Side-chain replacements in a nanobody against a bacterial DUF2470 protein

The starting design was a 114-residue nanobody modelled with all three CDR loops against a mostly helical face of a bacterial DUF2470 domain-containing protein. Every structure and binding effect here was computed, and none was measured.

Target sequence: MADPLTSAVSDRICRHMNEDHADAVLVYAKVYGGATEATAATLTGITPAAMVLDVVEATGSRSLQVSFDHELQDSEDAHQTLIAMLRSARASKA

Starting nanobody: DVQLQESGGGLVQAGGSLRLSCAASGSIDRFFDMGWWRQAPGKEREFVARILLSGSIKLADSVKGRFTISIDSAENTLALQMNRLKPEDTAVYYCFAEDFGKYWGQGTQVTVSS

Predicted structure:
């Protein structure tokens, strides 16, 4: 079911990703955010334009923003976009 | 609706090898991760191996160095190569996949005789 991308929907997606897919969140930070030395990442928000991450590096934590390649239309678009970004990260490692 | 089908289970002597495969009804590139869990008689289902769509792998400590997990996107299959099998590896092995939902196969029996 597709929902508008409200703050409540953002929080739900972030919770799912952080609880069940923390290693995927780290991939977004490293591959798309350029935080190649990060050891951990937490997804803190999703807007139509970008995701916001908190990344942990040897020097401490910092905020990081990763822009989407399109404006997210709803929760289903967000779901599909997060999965697609992970799939594309595999191709870049080949 | 997602359907997962395991194959490759069977009876093998200790020290032997088996390769499990899991086929998905749709493209396996639609999941964040896929993996394998197992359940021995009288025990709870336990984690064995997981591969993230980006290629990152996690293995349970009890199988590190013996089991290898892989995705073959061209064949649309997940595989678990199990080497140097031990009697304690005897279990039903379940294929697992996850997007924002969780999906399980029916399981395939692996029996390792001493």
């Amino acid at each position: 079911m597709a929902d508008p991308l409200t703050s409540a929907v953002s929080d739900r997606i972030c919770r799912h990703m952080n609880e069940d897919h923390a290693d995927a969140v780290l991939v977004y930070a490293k591959v798309y955010g350029g935080a190649t030395e990060a050891t951990a990442a937490t997804l803190t928000g999703i807007t139509p334009a970008a995701m916001v991450l908190d990344v942990v590096e040897a020097t401490g934590s910092r905020s990081l923003q990763v822009s989407f390649d399109h404006e997210l239309q709803d929760s289903e678009d967000a779901h599909q976009t997060l999965i697609a970004m992970l799939r594309s990260a595999r191709a870049s490692k080949a | 609706d997602v359907q997962l089908q395991e194959s490759g289970g069977g009876l093998v002597q200790a020290g032997g090898s088996l390769r499990l495969s899991c086929a998905a009804s749709g493209s396996i590139d639609r999941f964040f991760d896929m993996g394998w869990w197992r359940q021995a008689p009288g025990k709870e289902r336990e984690f064995v191996a997981r591969i993230l769509l980006s290629g990152s792998i996690k293995l349970a400590d009890s199988v590190k160095g013996r089991f290898t997990i892989s995705i073959d996107s061209a064949e649309n299959t997940l595989a678990l190569q199990m080497n140097r099998l031990k009697p304690e590896d005897t279990a039903v092995y379940y294929c697992f996949a996850e997007d924002f939902g969780k999906y399980w196969g029916q399981g395939t029996q692996v029996t390792v005789s001493s």

Numbering runs sequentially along each chain, without an antibody scheme. In CDR1, Phe32 lay against the target's Met17, His21, Leu82, Ile83 and Leu86, while Asp29 met its Arg87. In CDR2, Arg50 and Lys58 formed salt bridges with the target's Asp23, and Leu52, Leu53 and Ser54 gathered around its Leu86. In CDR3, Glu98 sat near the target's Asp20, the Asp99 backbone hydrogen-bonded to its His16 and His21, and Phe100 covered its Ile13, His16, Met17 and His79. Each round was compared with the incumbent, the best design up to then.

1. The first round changed aspartate 29 to tryptophan, and this form was predicted to perform on a par with the starting design. Asp29 had rested against the target's Arg87 and made a backbone hydrogen bond to it. Trp29 lost that bond but lay against both Arg87 and Arg90, so the added surface may have offset the loss. The replacement was not kept.

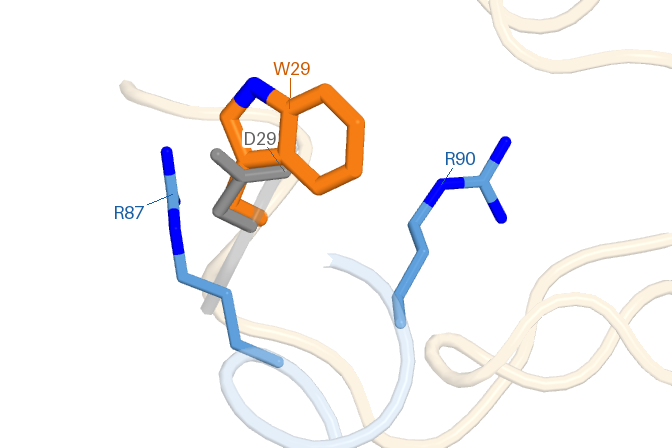
Aspartate 29 to tryptophan beside Arg87 and Arg90, with the old side chain gray, the new one orange and the target's residues blue. Dashes in these pictures mark polar contacts in a single prediction; some don't hold up in repeat predictions, and the text doesn't count them.

2. With phenylalanine 32 changed to isoleucine, the nanobody was predicted to be a much tighter partner. Ile32 kept the contacts with the target's Met17, His21, Ile83 and Leu86, giving up only Leu82. Nearby, the binder's Asp33 gained a hydrogen bond to His21, and its Leu52 left Leu86. A compact, branched side chain probably fitted this largely hydrophobic patch more comfortably than the ring. This became the incumbent.

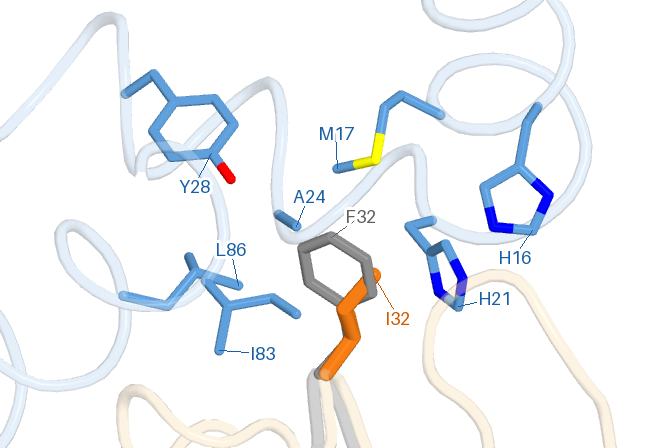
Phenylalanine 32 to isoleucine among the target's Met17, His21, Ile83 and Leu86.

3. Taken together, aspartate 33 to glycine and serine 54 to glycine appeared to disfavor predicted binding strongly. Asp33 had hydrogen-bonded to the target's His21, and Ser54 had sat against Val27 and Leu86. The variant could not be placed reliably on the target. Removing both side chains may have loosened the two loops, but neither replacement could be blamed individually. Both were dropped.

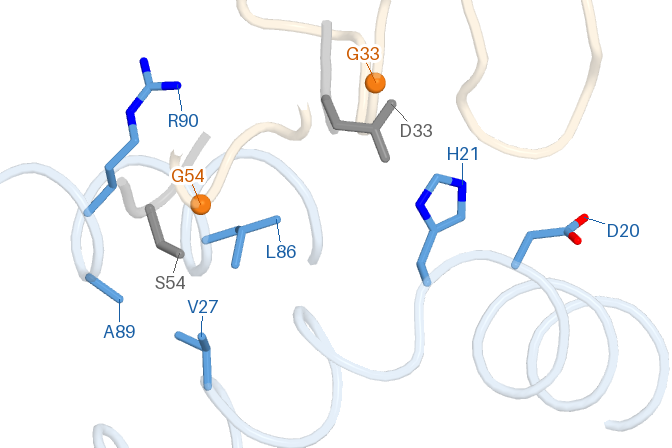
Aspartate 33 to glycine and serine 54 to glycine, with the target's His21, Val27 and Leu86.

4. The form carrying glutamate 98 to serine and aspartate 99 to asparagine performed better than the incumbent in the prediction. Glu98 had pressed against the target's His21, close to the like-charged Asp20, whereas Ser98 only brushed His21. Position 99 kept its backbone hydrogen bond to His16 and regained the one to His21. The binder's Lys102 formed a salt bridge with Asp20, while Asp33 lost its hydrogen bond. Shedding negative charge near Asp20 plausibly helped, though the replacements were not separated. Both were carried forward.

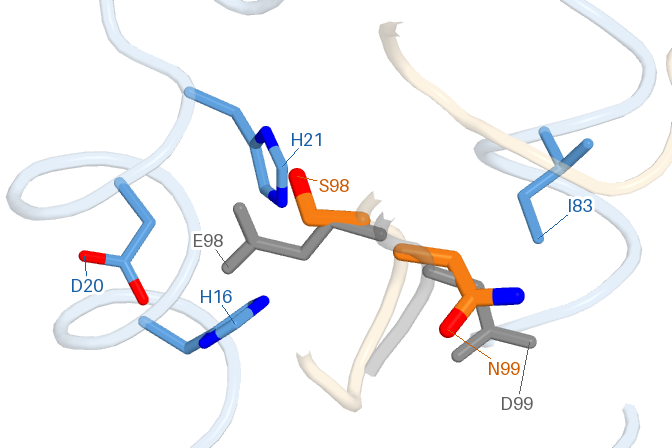
Glutamate 98 to serine and aspartate 99 to asparagine near the target's His16, Asp20 and His21.

5. Changing serine 54 to isoleucine gave the target a far looser partner, as modelled. Ile54 kept the target's Val27, left Leu86 and reached Ala89, Arg90 and Lys93, with a backbone hydrogen bond to the last. CDR3 gained a little contact, but the binder's Leu53 came away from Ile83, Leu86 and Arg87. The extra bulk seems to have levered its neighbor off the helix. Serine stayed.

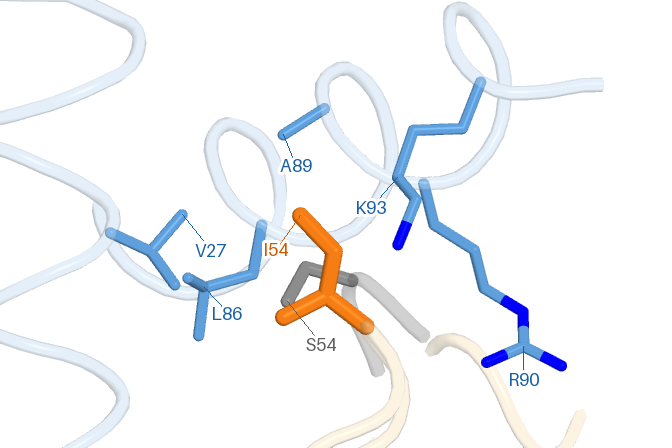
Serine 54 to isoleucine with the target's Val27, Leu86, Ala89, Arg90 and Lys93.

6. As a pair, arginine 50 to lysine and serine 54 to leucine appeared highly unfavorable for predicted binding. Arg50 had formed a salt bridge with the target's Asp23, but the shorter Lys50 merely grazed Asp20. Leu54 traded Leu86 for Ala89 and Arg90, and the binder's Leu53 lost Ile83 and Arg87. Either disturbance could have mattered, and the pair was discarded.

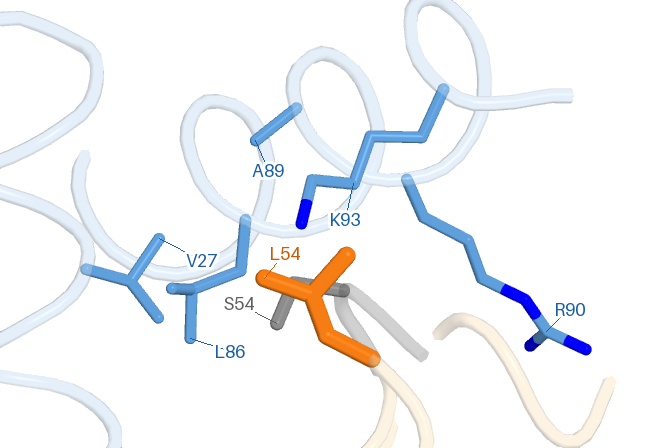
Serine 54 to leucine beside the target's Val27, Leu86, Ala89 and Arg90.

7. The form with serine 54 to leucine and glycine 55 to aspartate was computed to perform far worse than the incumbent. Leu54 lost serine's contacts with the target's Val27 and Leu86 and only skimmed Lys93. Gly55 had lightly touched Arg90, yet Asp55 found no lasting partner despite its complementary charge. The loop may have been unable to seat these larger residues. Neither was kept.

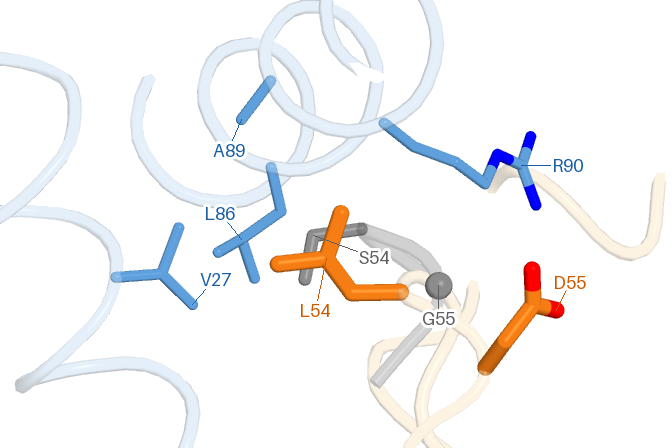
Serine 54 to leucine and glycine 55 to aspartate, with the target's Val27, Leu86 and Arg90.

8. With leucine 52 to lysine and serine 54 to methionine engineered in, the expected result was a much looser partner. Leu52 had lain against the target's Asp23 and Ala24. Lys52 left Ala24 and formed a salt bridge with Asp23, while the binder's Arg50 lost its own, suggesting competition for one carboxylate. Met54 retained Val27 and Leu86 and added Ala89 and Arg90, but the binder's Leu53 exchanged Ile83 for Arg90. The incumbent stood.

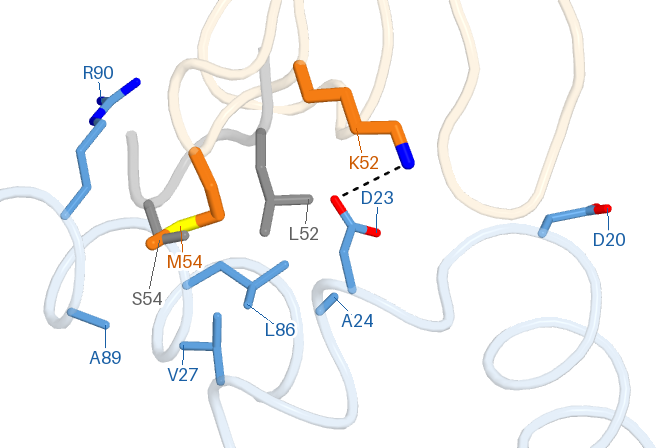
Leucine 52 to lysine and serine 54 to methionine near the target's Asp23, Ala24, Val27 and Leu86.

9. In combination, aspartate 33 to glutamate, leucine 52 to isoleucine and phenylalanine 100 to histidine appeared to weaken predicted binding greatly. Position 33 stayed marginal to the target's Asp20 and His21, and Ile52 kept Asp23 but lost Ala24. Phe100 had spanned His16, Met17, His79 and Ile83, whereas His100 held only His79, adding a hydrogen bond to it. Lost hydrophobic coverage was a plausible cause, though not isolated. All three were dropped.

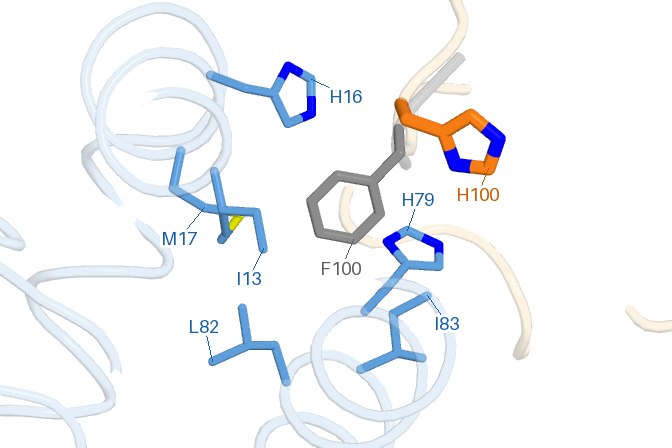
Phenylalanine 100 to histidine among the target's His16, Met17, His79 and Ile83.

10. The form with aspartate 29 to glutamate and lysine 102 to tyrosine was predicted to perform worse than the incumbent. Glu29 preserved aspartate's contacts with the target's Arg87 and the salt bridge it had by then made with Arg90. Tyr102 leaned on Asp20 and hydrogen-bonded to it, replacing lysine's salt bridge. The binder's Asp33 regained its bond to His21, and Leu53 lost Ile83. Giving up the charge pair may have been the cost. Neither replacement was retained.

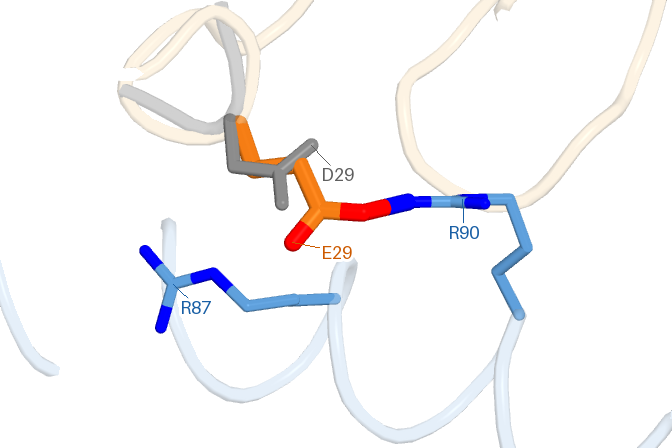
Aspartate 29 to glutamate beside the target's Arg87 and Arg90.

11. Changing isoleucine 28 to valine left the nanobody an essentially unchanged partner in the model. Neither side chain made steady contact with the target, so removing one carbon from this CDR1 position presumably left the interface alone. The incumbent remained.

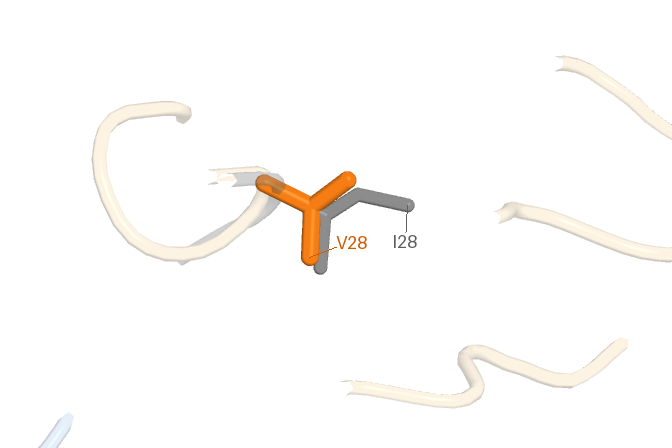
Isoleucine 28 to valine, with no target residue close enough to be drawn.

12. Taken together, leucine 53 to isoleucine, serine 98 to proline and phenylalanine 100 to isoleucine appeared to disfavor computed binding heavily. No dependable binding arrangement emerged. Leu53 had rested on the target's Ile83, Leu86 and Arg87, Phe100 had covered the patch around Met17, and Ser98 had brushed His21. Reshaping two hydrophobic contacts while constraining the CDR3 backbone may have been too much at once. The set was discarded.

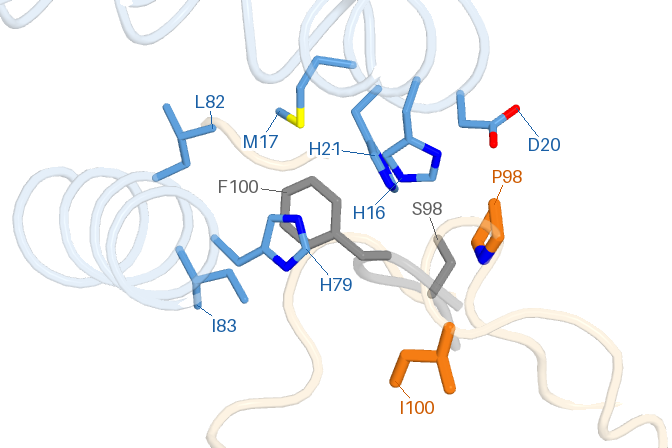
Serine 98 to proline and phenylalanine 100 to isoleucine, laid onto the earlier design's pose near the target's Met17, His21 and His79.

13. The form with aspartate 29 to lysine, leucine 52 to isoleucine and serine 54 to glutamate fell far below the incumbent in predicted performance. Lys29 kept its hold on the target's Arg87 but lost the salt bridge with Arg90, bringing positive charge to two arginines. Ile52 again lost Ala24. Glu54 left Leu86 for Ala89 and a salt bridge with Lys93, which apparently could not compensate. None was kept.

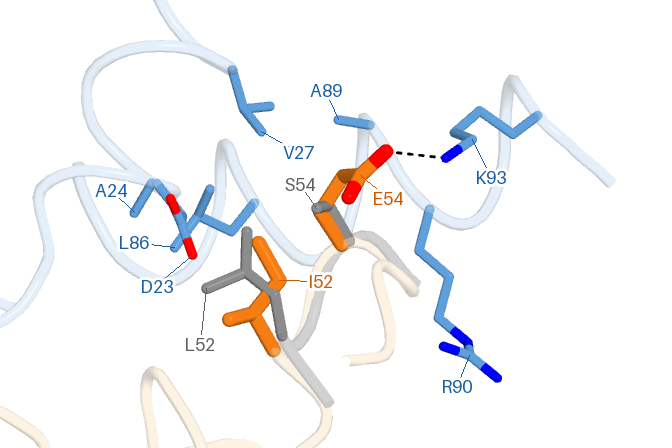
Leucine 52 to isoleucine and serine 54 to glutamate, with the target's Asp23, Val27, Leu86 and Lys93.

14. With aspartate 33 to arginine, leucine 52 to phenylalanine and serine 98 to valine, the target was predicted to find a far looser partner. The original residues had sat along its stretch from Asp20 to Ala24, positions 33 and 98 touching only lightly. All three replacements were larger, so crowding was conceivable, but the variant's placement was too uncertain to tell. The incumbent stood.

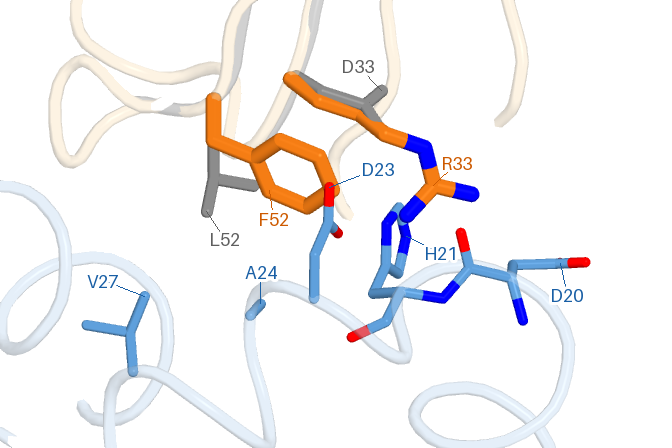
Aspartate 33 to arginine and leucine 52 to phenylalanine, laid onto the earlier design's pose beside the target's Asp20, His21, Asp23 and Ala24.

15. As a group, isoleucine 28 to valine, aspartate 33 to threonine and serine 56 to glycine appeared to favor predicted binding. Positions 28 and 56 had no steady target contact before or after. Asp33 had grazed the target's Asp20 and His21, Thr33 grazed only His21, and the binder's Leu52 lost Ala24. These contacts did not explain the gain. Valine alone had been neutral, and removing another acid near Asp20 may have helped, but Gly56 could also have contributed. All three entered the incumbent.

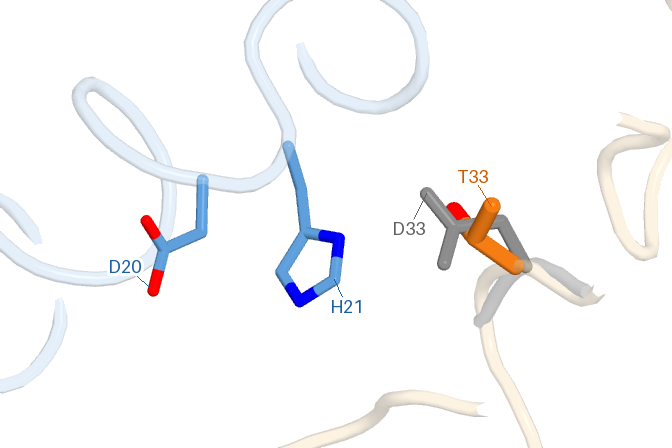
Aspartate 33 to threonine beside the target's Asp20 and His21.

16. The form with arginine 30 to tryptophan and leucine 53 to phenylalanine performed much worse than the incumbent by computation. Arg30 had skimmed the target's Ile83 and Arg87, and Trp30 settled against Ile83. Phe53 kept Leu86 but traded Ile83 and Arg87 for Val27, Arg90 and a backbone hydrogen bond to Asp23, while the binder's Ser54 lost Val27. The two rings seem to have shifted how CDR2 sat. Both were rejected.

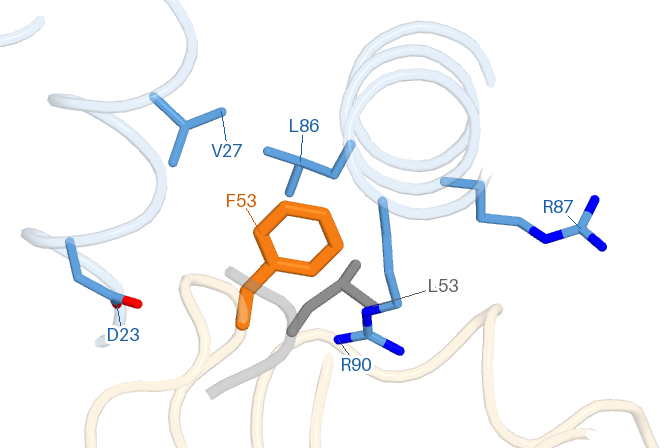
Leucine 53 to phenylalanine, with the old binder laid onto the new pose near the target's Asp23, Val27, Leu86, Arg87 and Arg90.

The best design overall came from round 15. It carried Val28, Ile32, Thr33, Gly56, Ser98 and Asn99, had a confidently modelled interface, and was predicted to bind far better than the start.

Final nanobody: DVQLQESGGGLVQAGGSLRLSCAASGSVDRFITMGWWRQAPGKEREFVARILLSGGIKLADSVKGRFTISIDSAENTLALQMNRLKPEDTAVYYCFASNFGKYWGQGTQVTVSS

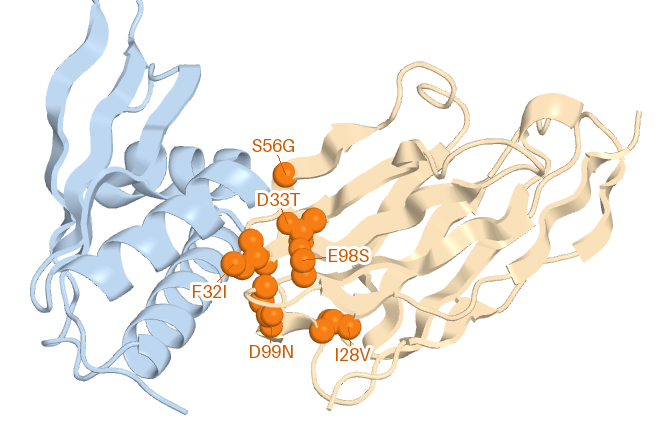
The whole final complex, with the target pale blue, the binder pale orange and side chains that differ from the start as orange spheres.

For this target, the predictions favored well-fitted hydrophobic side chains over the surface formed by its Met17, Ile83 and Leu86. Isoleucine at binder position 32 was the only replacement that gave a predicted gain by itself. Leu53 and Phe100 flanked it, and variants that altered either fared poorly, though always with other replacements present. Position 54 was best left as a small serine against the target's Val27 and Leu86. Larger residues there often displaced Leu53, and glycine fared badly in its one pairing.

Around that core, the predictions favored positive Arg50 and Lys102 opposite the target's Asp23 and Asp20, with Leu52 beside Asp23. They also favored neutral residues at binder positions 33, 98 and 99, the last hydrogen-bonding through its backbone to the target's His16 and His21. Position 29, against the target's Arg87, accepted aspartate or tryptophan. The modelled results argued against extra bulk in CDR2, acidic side chains near the target's Asp20, and new contacts bought at the expense of those already holding the loops in place.